Scientist: The target is a DUF1905 domain-containing protein from the Bacteroidota/Chlorobiota group: MEFDHAFLAPVLLTRGGMTPHKLPLPDSVAEALSDAPTRRMIGTINGEPFRQALHTSKTDGFQFLALSKARMKALDLEQGALVEVELSADPEPDRIDLGDELEAALATDAEARAVWDGLTPGLQRGIAYTVTSAKRAETRASRAADTVRRLREGTHERLKRRW

The starting antibody Fv, numbered sequentially along each chain: VH: EVQLVESGGGLVQPKGSLKLSCAASGFTFSEYGMNWVRQAPGKGLEWVARILNEDNDYATYYADSVKDRFTISRDDSQSMLYLQMNNLKTEDTAMYYCVRPYNKSSRSNNLGYFKYWGQGTLVTVSA VL: DIQMTQSTSSLSASLGDRVTISCRASQDVGFFLNWYQQKPDGTVKVLIYYVFGLASGVPSRFSGSGSGTDYSLTISNLEQEDIATYFCQQTLETSPTFGGGTKLEIK

Predicted starting complex, target first:
Amino acid sequence: MEFDHAFLAPVLLTRGGMTPHKLPLPDSVAEALSDAPTRRMIGTINGEPFRQALHTSKTDGFQFLALSKARMKALDLEQGALVEVELSADPEPDRIDLGDELEAALATDAEARAVWDGLTPGLQRGIAYTVTSAKRAETRASRAADTVRRLREGTHERLKRRW
Amino acid sequence: EVQLVESGGGLVQPKGSLKLSCAASGFTFSEYGMNWVRQAPGKGLEWVARILNEDNDYATYYADSVKDRFTISRDDSQSMLYLQMNNLKTEDTAMYYCVRPYNKSSRSNNLGYFKYWGQGTLVTVSA
Amino acid sequence: DIQMTQSTSSLSASLGDRVTISCRASQDVGFFLNWYQQKPDGTVKVLIYYVFGLASGVPSRFSGSGSGTDYSLTISNLEQEDIATYFCQQTLETSPTFGGGTKLEIK
């Protein structure tokens, strides 16, 4: 896998530790990306894949990738660490990650799939999140099956809210 | 708890020699590059020397003001950092600090900011 | 070596003031710019790492800014304990040089 930009970035914690940790982009990389068709990025942080939008510090003007507490823990990072970042603009910025369980469930139910394909991207993301947010695969599989059934029946709670 | 304790300072005449020591504890000394920083009376901080870890061949770097007169060295088995100072000048009068940077030694030689500082040892070069 | 310049060697301000201390590098140092506080008793600690990062235990009234060759440290509600000398430092090169320092006093 080859990415357009590679750089060394420090892990920052600003303004009293209440904000997320940040990986700032060098000004040259941010400038090169200013003409990109999307602010969503794909790449690696110390070799670990990521996919997220760039943010801009309103106070200081630099562009950055936010680091969740989960990613900080997974990569054993703390403030002041230096990490290797590789990234490009996401070639599929609108693609929604379904997770294995929901993708499999939709593949076996054409009626639910037709309903799914007719939903807005926002509804698709919201519904997918109800499945992918579960920590255990057993729970994800159960939620995927329930999701597919409710889509086919028109009874998914998110569909009711949008009537 | 990380601790850095310098010793070996004192009064010495110009052209004399002195060897400073820094005893390190509370971290795996052999994994880190180490630095000496000095501060002349009434003056600012001046980086003096750096020595990297074994994985980086114990590479050494010196400020131009001390090059060829000072030698930084380390003993990883005793967790000790040293600064051998030869041909001393009155301009070398300063408080000398042992400093550990945040990051371990790396290929980039970018060891990050100076997080841990010793209390300093005073060197006075006077006739 | 990269030369770090703090053009103001001494600064007086009142409690509660917003104070800005400047630092200029002889070349672009990117994010590899740090700020240190030296108290009157001589103890030194890092305040700001990599231009913007707030070191552990440092009050949020301290902040850093800048890019390229021009950098600043800001104290946004000066307190008595902030009486100190402040140093910038670049760590881009293997010779991590310091600025000359700015001594902050309370009027």

Colleague: Every structure and outcome here reflects how a prediction model sees the interface, and none is a laboratory measurement.

Scientist: Light-chain F31, in CDR-L1, rests against target P10, P24, L25 and P26. What does the swap F31E do?

Colleague: Computed binding goes down, and the mutant has no reliable placement on the target. Prolines and leucine offer a nonpolar surface, which probably suits a phenyl ring better than a charged carboxylate.

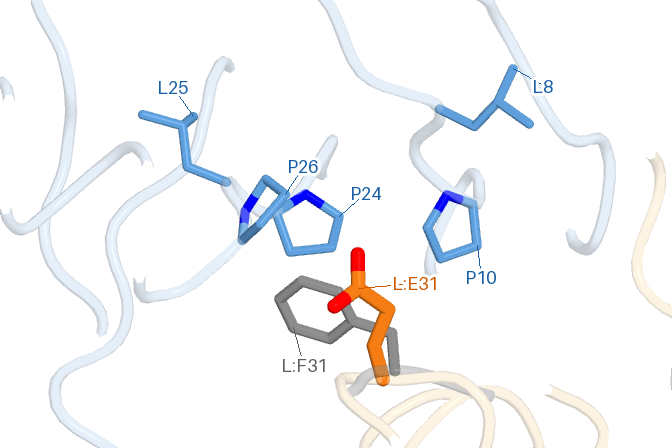
Light-chain F31E beside target P10, P24, L25 and P26, with the old side chain gray, the new one orange and target residues blue. Each close-up shows one of several predicted models, with close polar atoms joined by dashes; the text goes by what most predictions agree on, which may be fewer bonds.

Scientist: In CDR-L2, light-chain F52 touches target L12, D60 and F62, while light-chain L54 forms a backbone hydrogen bond with target L13. How about F52I with L54Q?

Colleague: Predicted binding holds steady, so the starting design remains the current lead. I52 meets target L12, T14 and F62, and Q54 only grazes L13 and Q79. Isoleucine may preserve enough nonpolar contact, though the pairing hides each swap's own effect.

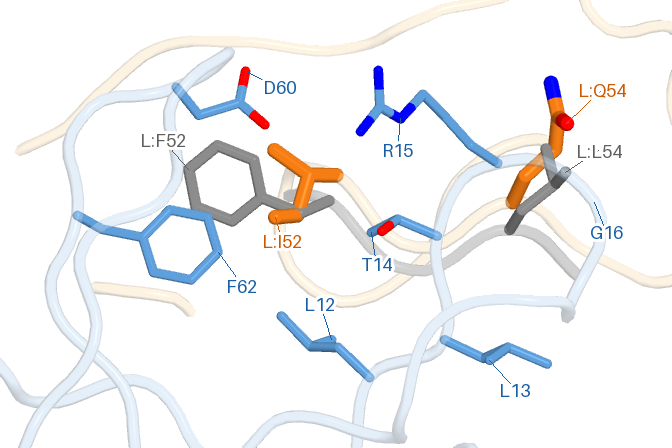
Light-chain F52I and L54Q near target L12, L13, T14, D60 and F62.

Scientist: Heavy-chain Y102, in CDR-H3, lies against target E78, Q79 and G80, hydrogen bonding to E78 and the Q79 backbone. Light-chain framework Y49 contacts target L12, Q79 and G80, bonding to Q79 and the L13 backbone. What if they become Y102L and Y49Q?

Colleague: Computed binding is about the same, and neither swap is kept. L102 retains contact with target G80, while Q49 just brushes L12, Q79 and G80. The tyrosines' hydrogen bonds may matter less than they appear to.

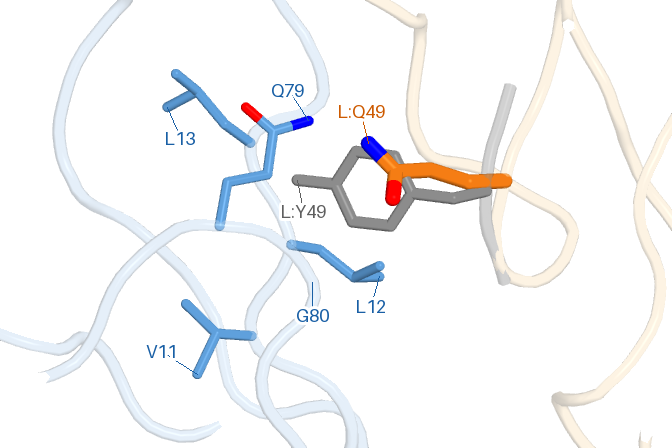
Light-chain Y49Q beside target L12, L13, Q79 and G80.

Scientist: Light-chain Y50, in CDR-L2, sits against target P10, L12, G80 and L82. What comes of Y50R?

Colleague: It is predicted to diminish binding, and the docking becomes uncertain. A flexible, charged side chain is probably a poor substitute for a flat ring on these nonpolar strand residues.

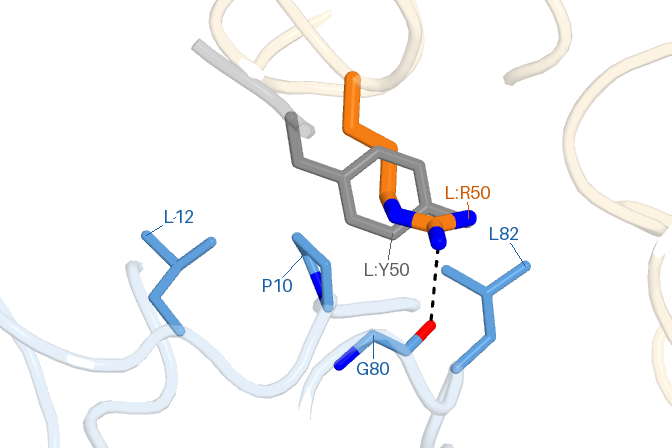
Light-chain Y50R with target P10, L12, G80 and L82.

Scientist: Back at light-chain F31, on target P10, P24, L25 and P26, what about F31V?

Colleague: Computed binding drops, with no dependable pose. Valine is nonpolar but short, so this patch seems to need the ring's reach as well as its greasiness.

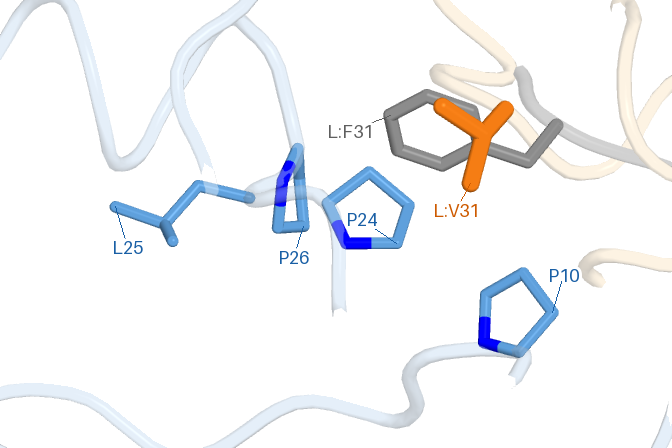
Light-chain F31V with target P10, P24, L25 and P26.

Scientist: In CDR-L2, light-chain G53 skims target L12 and L13, and light-chain S56 skims target Q79. How does a mutant with G53L and S56T fare?

Colleague: The pair is predicted to diminish binding and leaves the placement unclear. A branched leucine might fit badly where glycine sat, but I can't assign the loss to either swap.

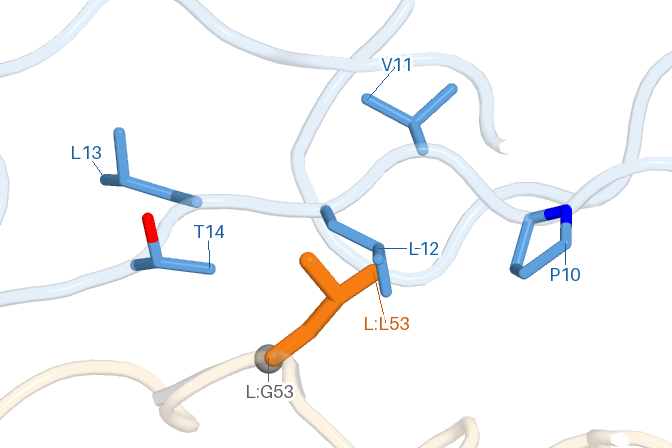
Light-chain G53L, laid onto the earlier design's pose, near target L12, L13 and T14.

Scientist: And Y50M, replacing the light-chain ring on target P10, L12, G80 and L82?

Colleague: Down goes computed binding, again without a trustworthy pose. Methionine is uncharged, so arginine's charge may not have been the whole problem. Tyrosine's broad face or its hydroxyl likely matters.

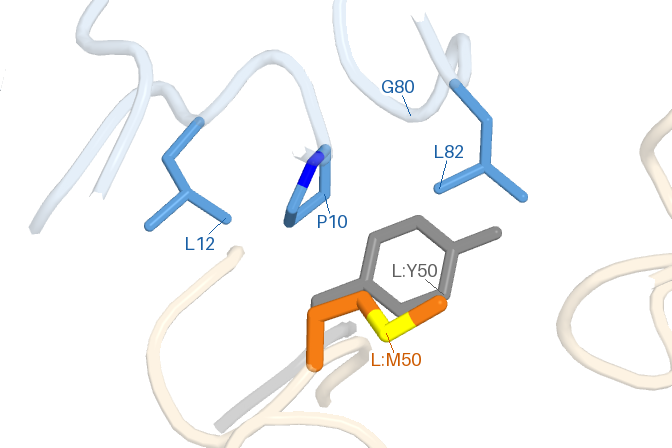
Light-chain Y50M with target P10, L12, G80 and L82.

Scientist: Heavy-chain Y102 has those contacts with target E78, Q79 and G80. What happens with Y102D alone?

Colleague: Computed binding goes up sharply, and this mutant becomes the current lead. D102 hardly reaches target G80. Elsewhere, light-chain S67 gains a hydrogen bond to target D27, and light-chain Y50 loses contact with L12. The local contacts don't explain the gain, but removing the ring may let the antibody settle differently.

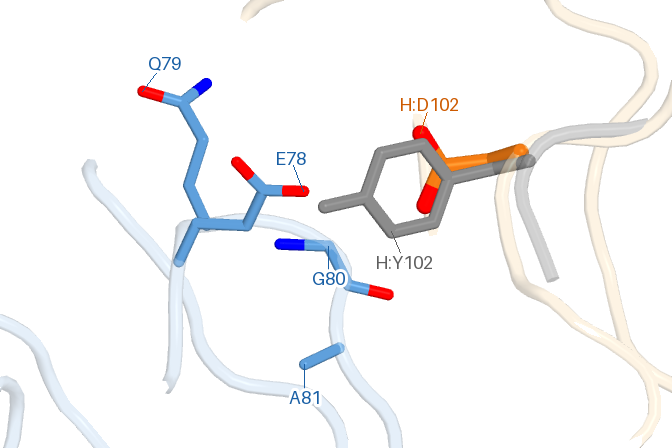
Heavy-chain Y102D beside target E78, Q79, G80 and A81.

Scientist: In that lead, light-chain G53 still only brushes target L12 and L13. What does G53Y give?

Colleague: A large fall in predicted binding, and no convincing pose. A bulky ring may crowd the target loop around L13.

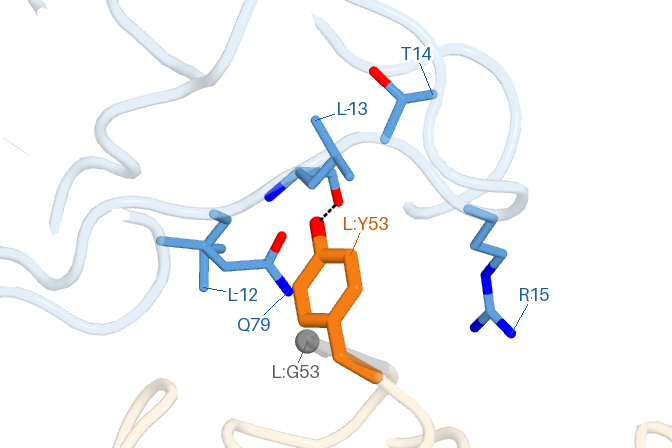
Light-chain G53Y near target L12, L13, T14, R15 and Q79.

Scientist: And G53F, at the same light-chain glycine beside target L12 and L13?

Colleague: That too is predicted to diminish binding greatly, with the docking unresolved. Dropping the hydroxyl doesn't help, which points to the ring as the likely difficulty.

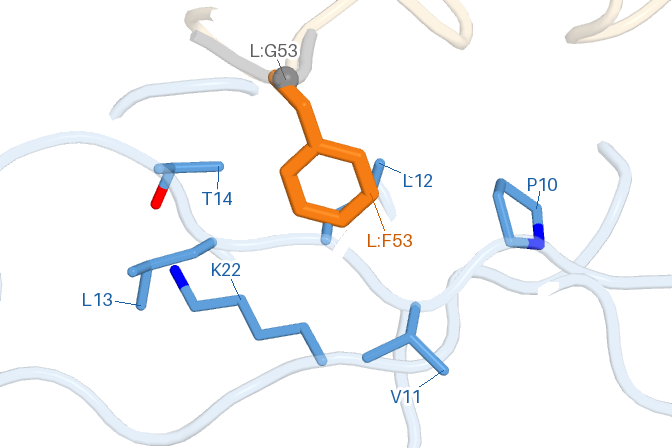
Light-chain G53F, laid onto the earlier design's pose, near target L12, L13 and T14.

Scientist: Light-chain F52 leans on target L12, D60 and F62. How does F52S turn out?

Colleague: Computed binding goes down steeply, and no reliable pose emerges. Small, polar serine presumably can't cover target L12 and F62 as phenylalanine or isoleucine can.

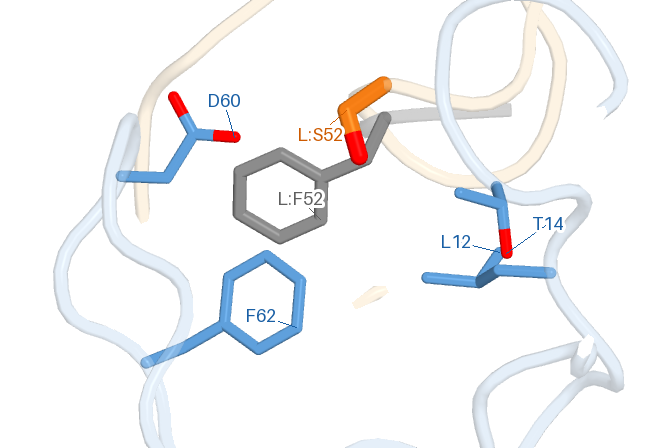
Light-chain F52S with target L12, T14, D60 and F62.

Scientist: Light-chain F31 contacts target P10, P24, L25 and P26, and light-chain Y49 contacts L12, Q79 and G80. What about F31V together with Y49W?

Colleague: This mutant is predicted to diminish binding severely, and its placement is doubtful. F31V was already unfavorable in the starting design, so it could be responsible. Tryptophan's own effect stays unknown.

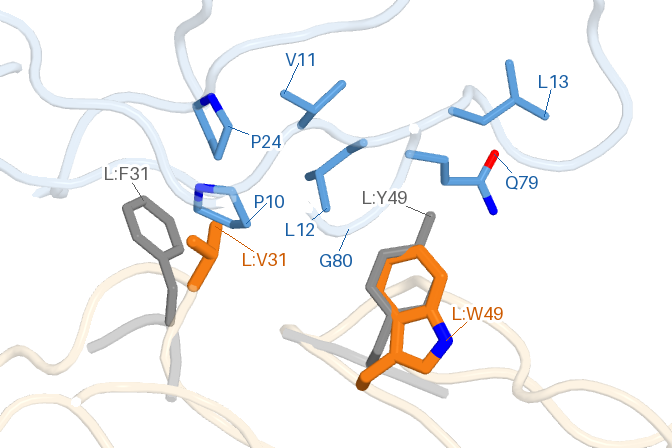
Light-chain Y49W and F31V near target P10, L12, P24, Q79 and G80.

Scientist: Heavy-chain D102 makes only glancing contact with target G80. What does D102F do?

Colleague: Computed binding goes down, so aspartate stays. F102 lies against target E78, G80 and A81. Heavy-chain N103 picks up target L82, and light-chain Y50 regains L12. However, light-chain F31 loses target P10, F32 loses L82, and S67 loses its bond to D27. A ring here seems to gain local contact at the light chain's expense.

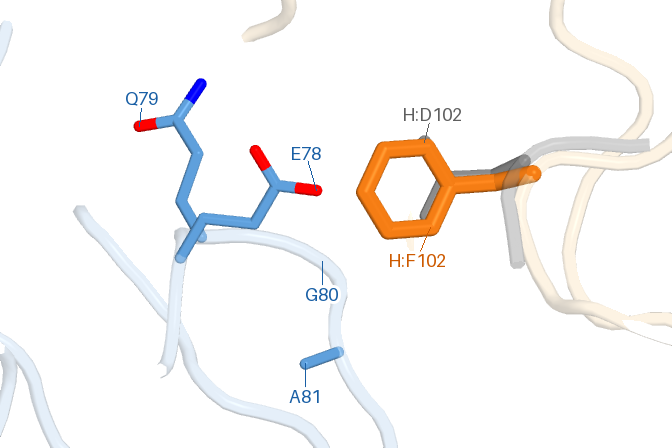
Heavy-chain D102F beside target E78, Q79, G80 and A81.

Scientist: Light-chain G53 has its faint contact with target L12 and L13. What about G53E?

Colleague: It is predicted to boost binding and joins the current lead. E53 lies along target L12 and L13, hydrogen bonding to Q79 and the backbone of L13 and T14. Light-chain F31 trades target L25 and P26 for F62, and light-chain Y49 loses L12. A slender side chain ending in hydrogen-bond acceptors probably suits this loop's backbone in a way that leucine and the rings don't.

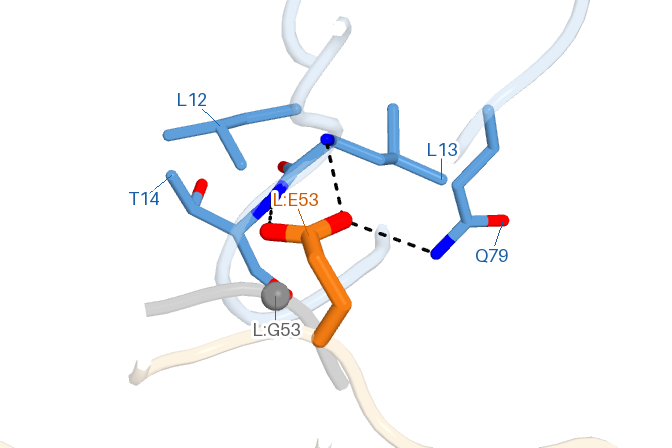
Light-chain G53E with target L12, L13, T14 and Q79.

Scientist: Light-chain F32, in CDR-L1, touches target L82, and light-chain Y49 now rests on and hydrogen bonds to target Q79. What follows from F32V plus Y49F?

Colleague: Computed binding goes up, and both swaps enter the current lead. V32 keeps target L82, while F49 contacts Q79 and G80 without the hydrogen bond. Light-chain D28 gains bonds to the backbone of target D27 and S28, and to the S28 side chain. CDR-L1 may sit better against that helix, but neither swap can take the credit alone.

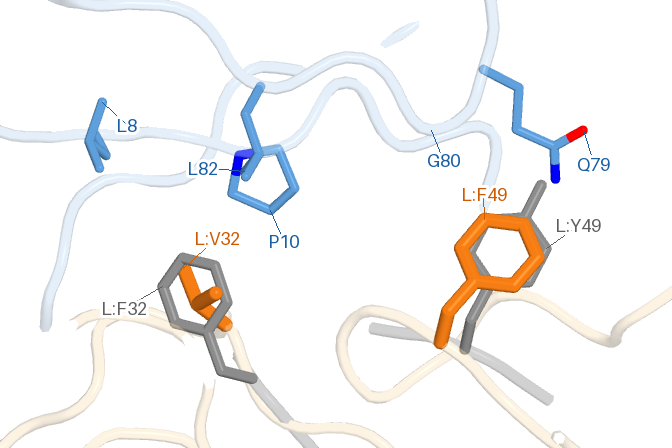
Light-chain Y49F and F32V near target L8, P10, Q79, G80 and L82.

Scientist: Light-chain Y50 now covers target P10, G80 and L82 and hydrogen bonds to the G80 backbone. And with Y50D?

Colleague: Predicted binding falls a long way. The antibody adopts a different pose, in which D50 has no consistent target contact. As with arginine and methionine, losing the tyrosine seems to remove an anchor.

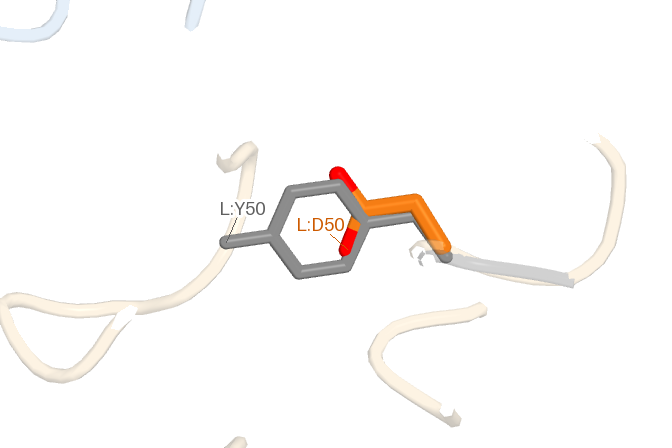
Light-chain Y50D, with the old binder laid onto the new pose and no target residue close enough to draw.

Scientist: Light-chain F52 now spans target L12, T14, D60 and F62. What is the effect of F52V?

Colleague: It is predicted to diminish binding, so phenylalanine stays. V52 holds only target L12, and light-chain E53 loses its bond to the T14 backbone. Valine is probably too short to reach target F62, which the longer isoleucine managed in an earlier mutant.

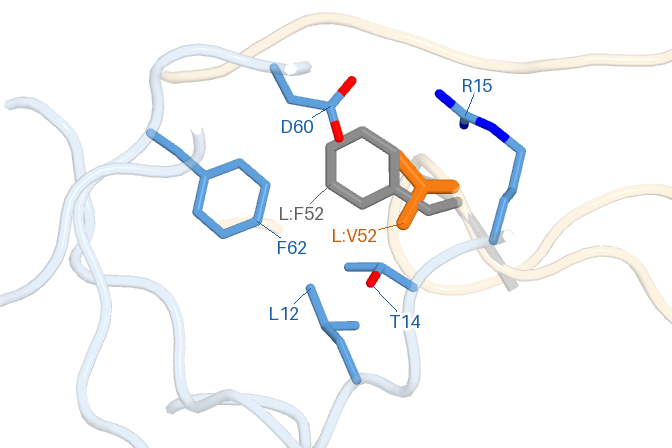
Light-chain F52V with target L12, T14, R15, D60 and F62.

Scientist: Which design comes out best overall?

Colleague: The one carrying heavy-chain Y102D and light-chain F32V, Y49F and G53E. Its computed binding is far above the starting design's, and its interface is predicted with confidence.

Its sequence is: VH: EVQLVESGGGLVQPKGSLKLSCAASGFTFSEYGMNWVRQAPGKGLEWVARILNEDNDYATYYADSVKDRFTISRDDSQSMLYLQMNNLKTEDTAMYYCVRPDNKSSRSNNLGYFKYWGQGTLVTVSA VL: DIQMTQSTSSLSASLGDRVTISCRASQDVGFVLNWYQQKPDGTVKVLIFYVFELASGVPSRFSGSGSGTDYSLTISNLEQEDIATYFCQQTLETSPTFGGGTKLEIK

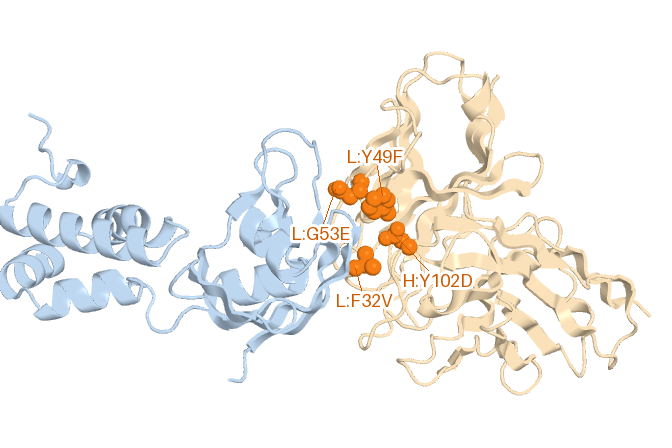
The whole final complex, with the target pale blue, the binder pale orange and side chains that differ from the start as orange spheres.

Scientist: So what does this target want from a binder?

Colleague: The predictions favor an interface carried mainly by the light chain, with aromatic side chains on the target's nonpolar strand residues. Light-chain F31 covers target P10, P24 and F62. Light-chain Y50 covers P10, G80 and L82 and bonds to the G80 backbone. Light-chain F52 spans L12, T14, D60 and F62, and isoleucine was tolerated there in a paired swap.

Around that core, they favor well-placed hydrogen bonds: light-chain E53 to target Q79 and the L13 and T14 backbone, and light-chain D28, S67 and G68 to the helix at target D27 and S28. Light-chain V32 on target L82 and F49 on Q79 and G80 are supported as a pair. At heavy-chain 102, a small aspartate that scarcely meets the target is preferred to a ring.

They disfavor glutamate or valine at light-chain 31, every tested replacement of light-chain Y50, short side chains at light-chain 52, and aromatic rings at light-chain 53 or heavy-chain 102.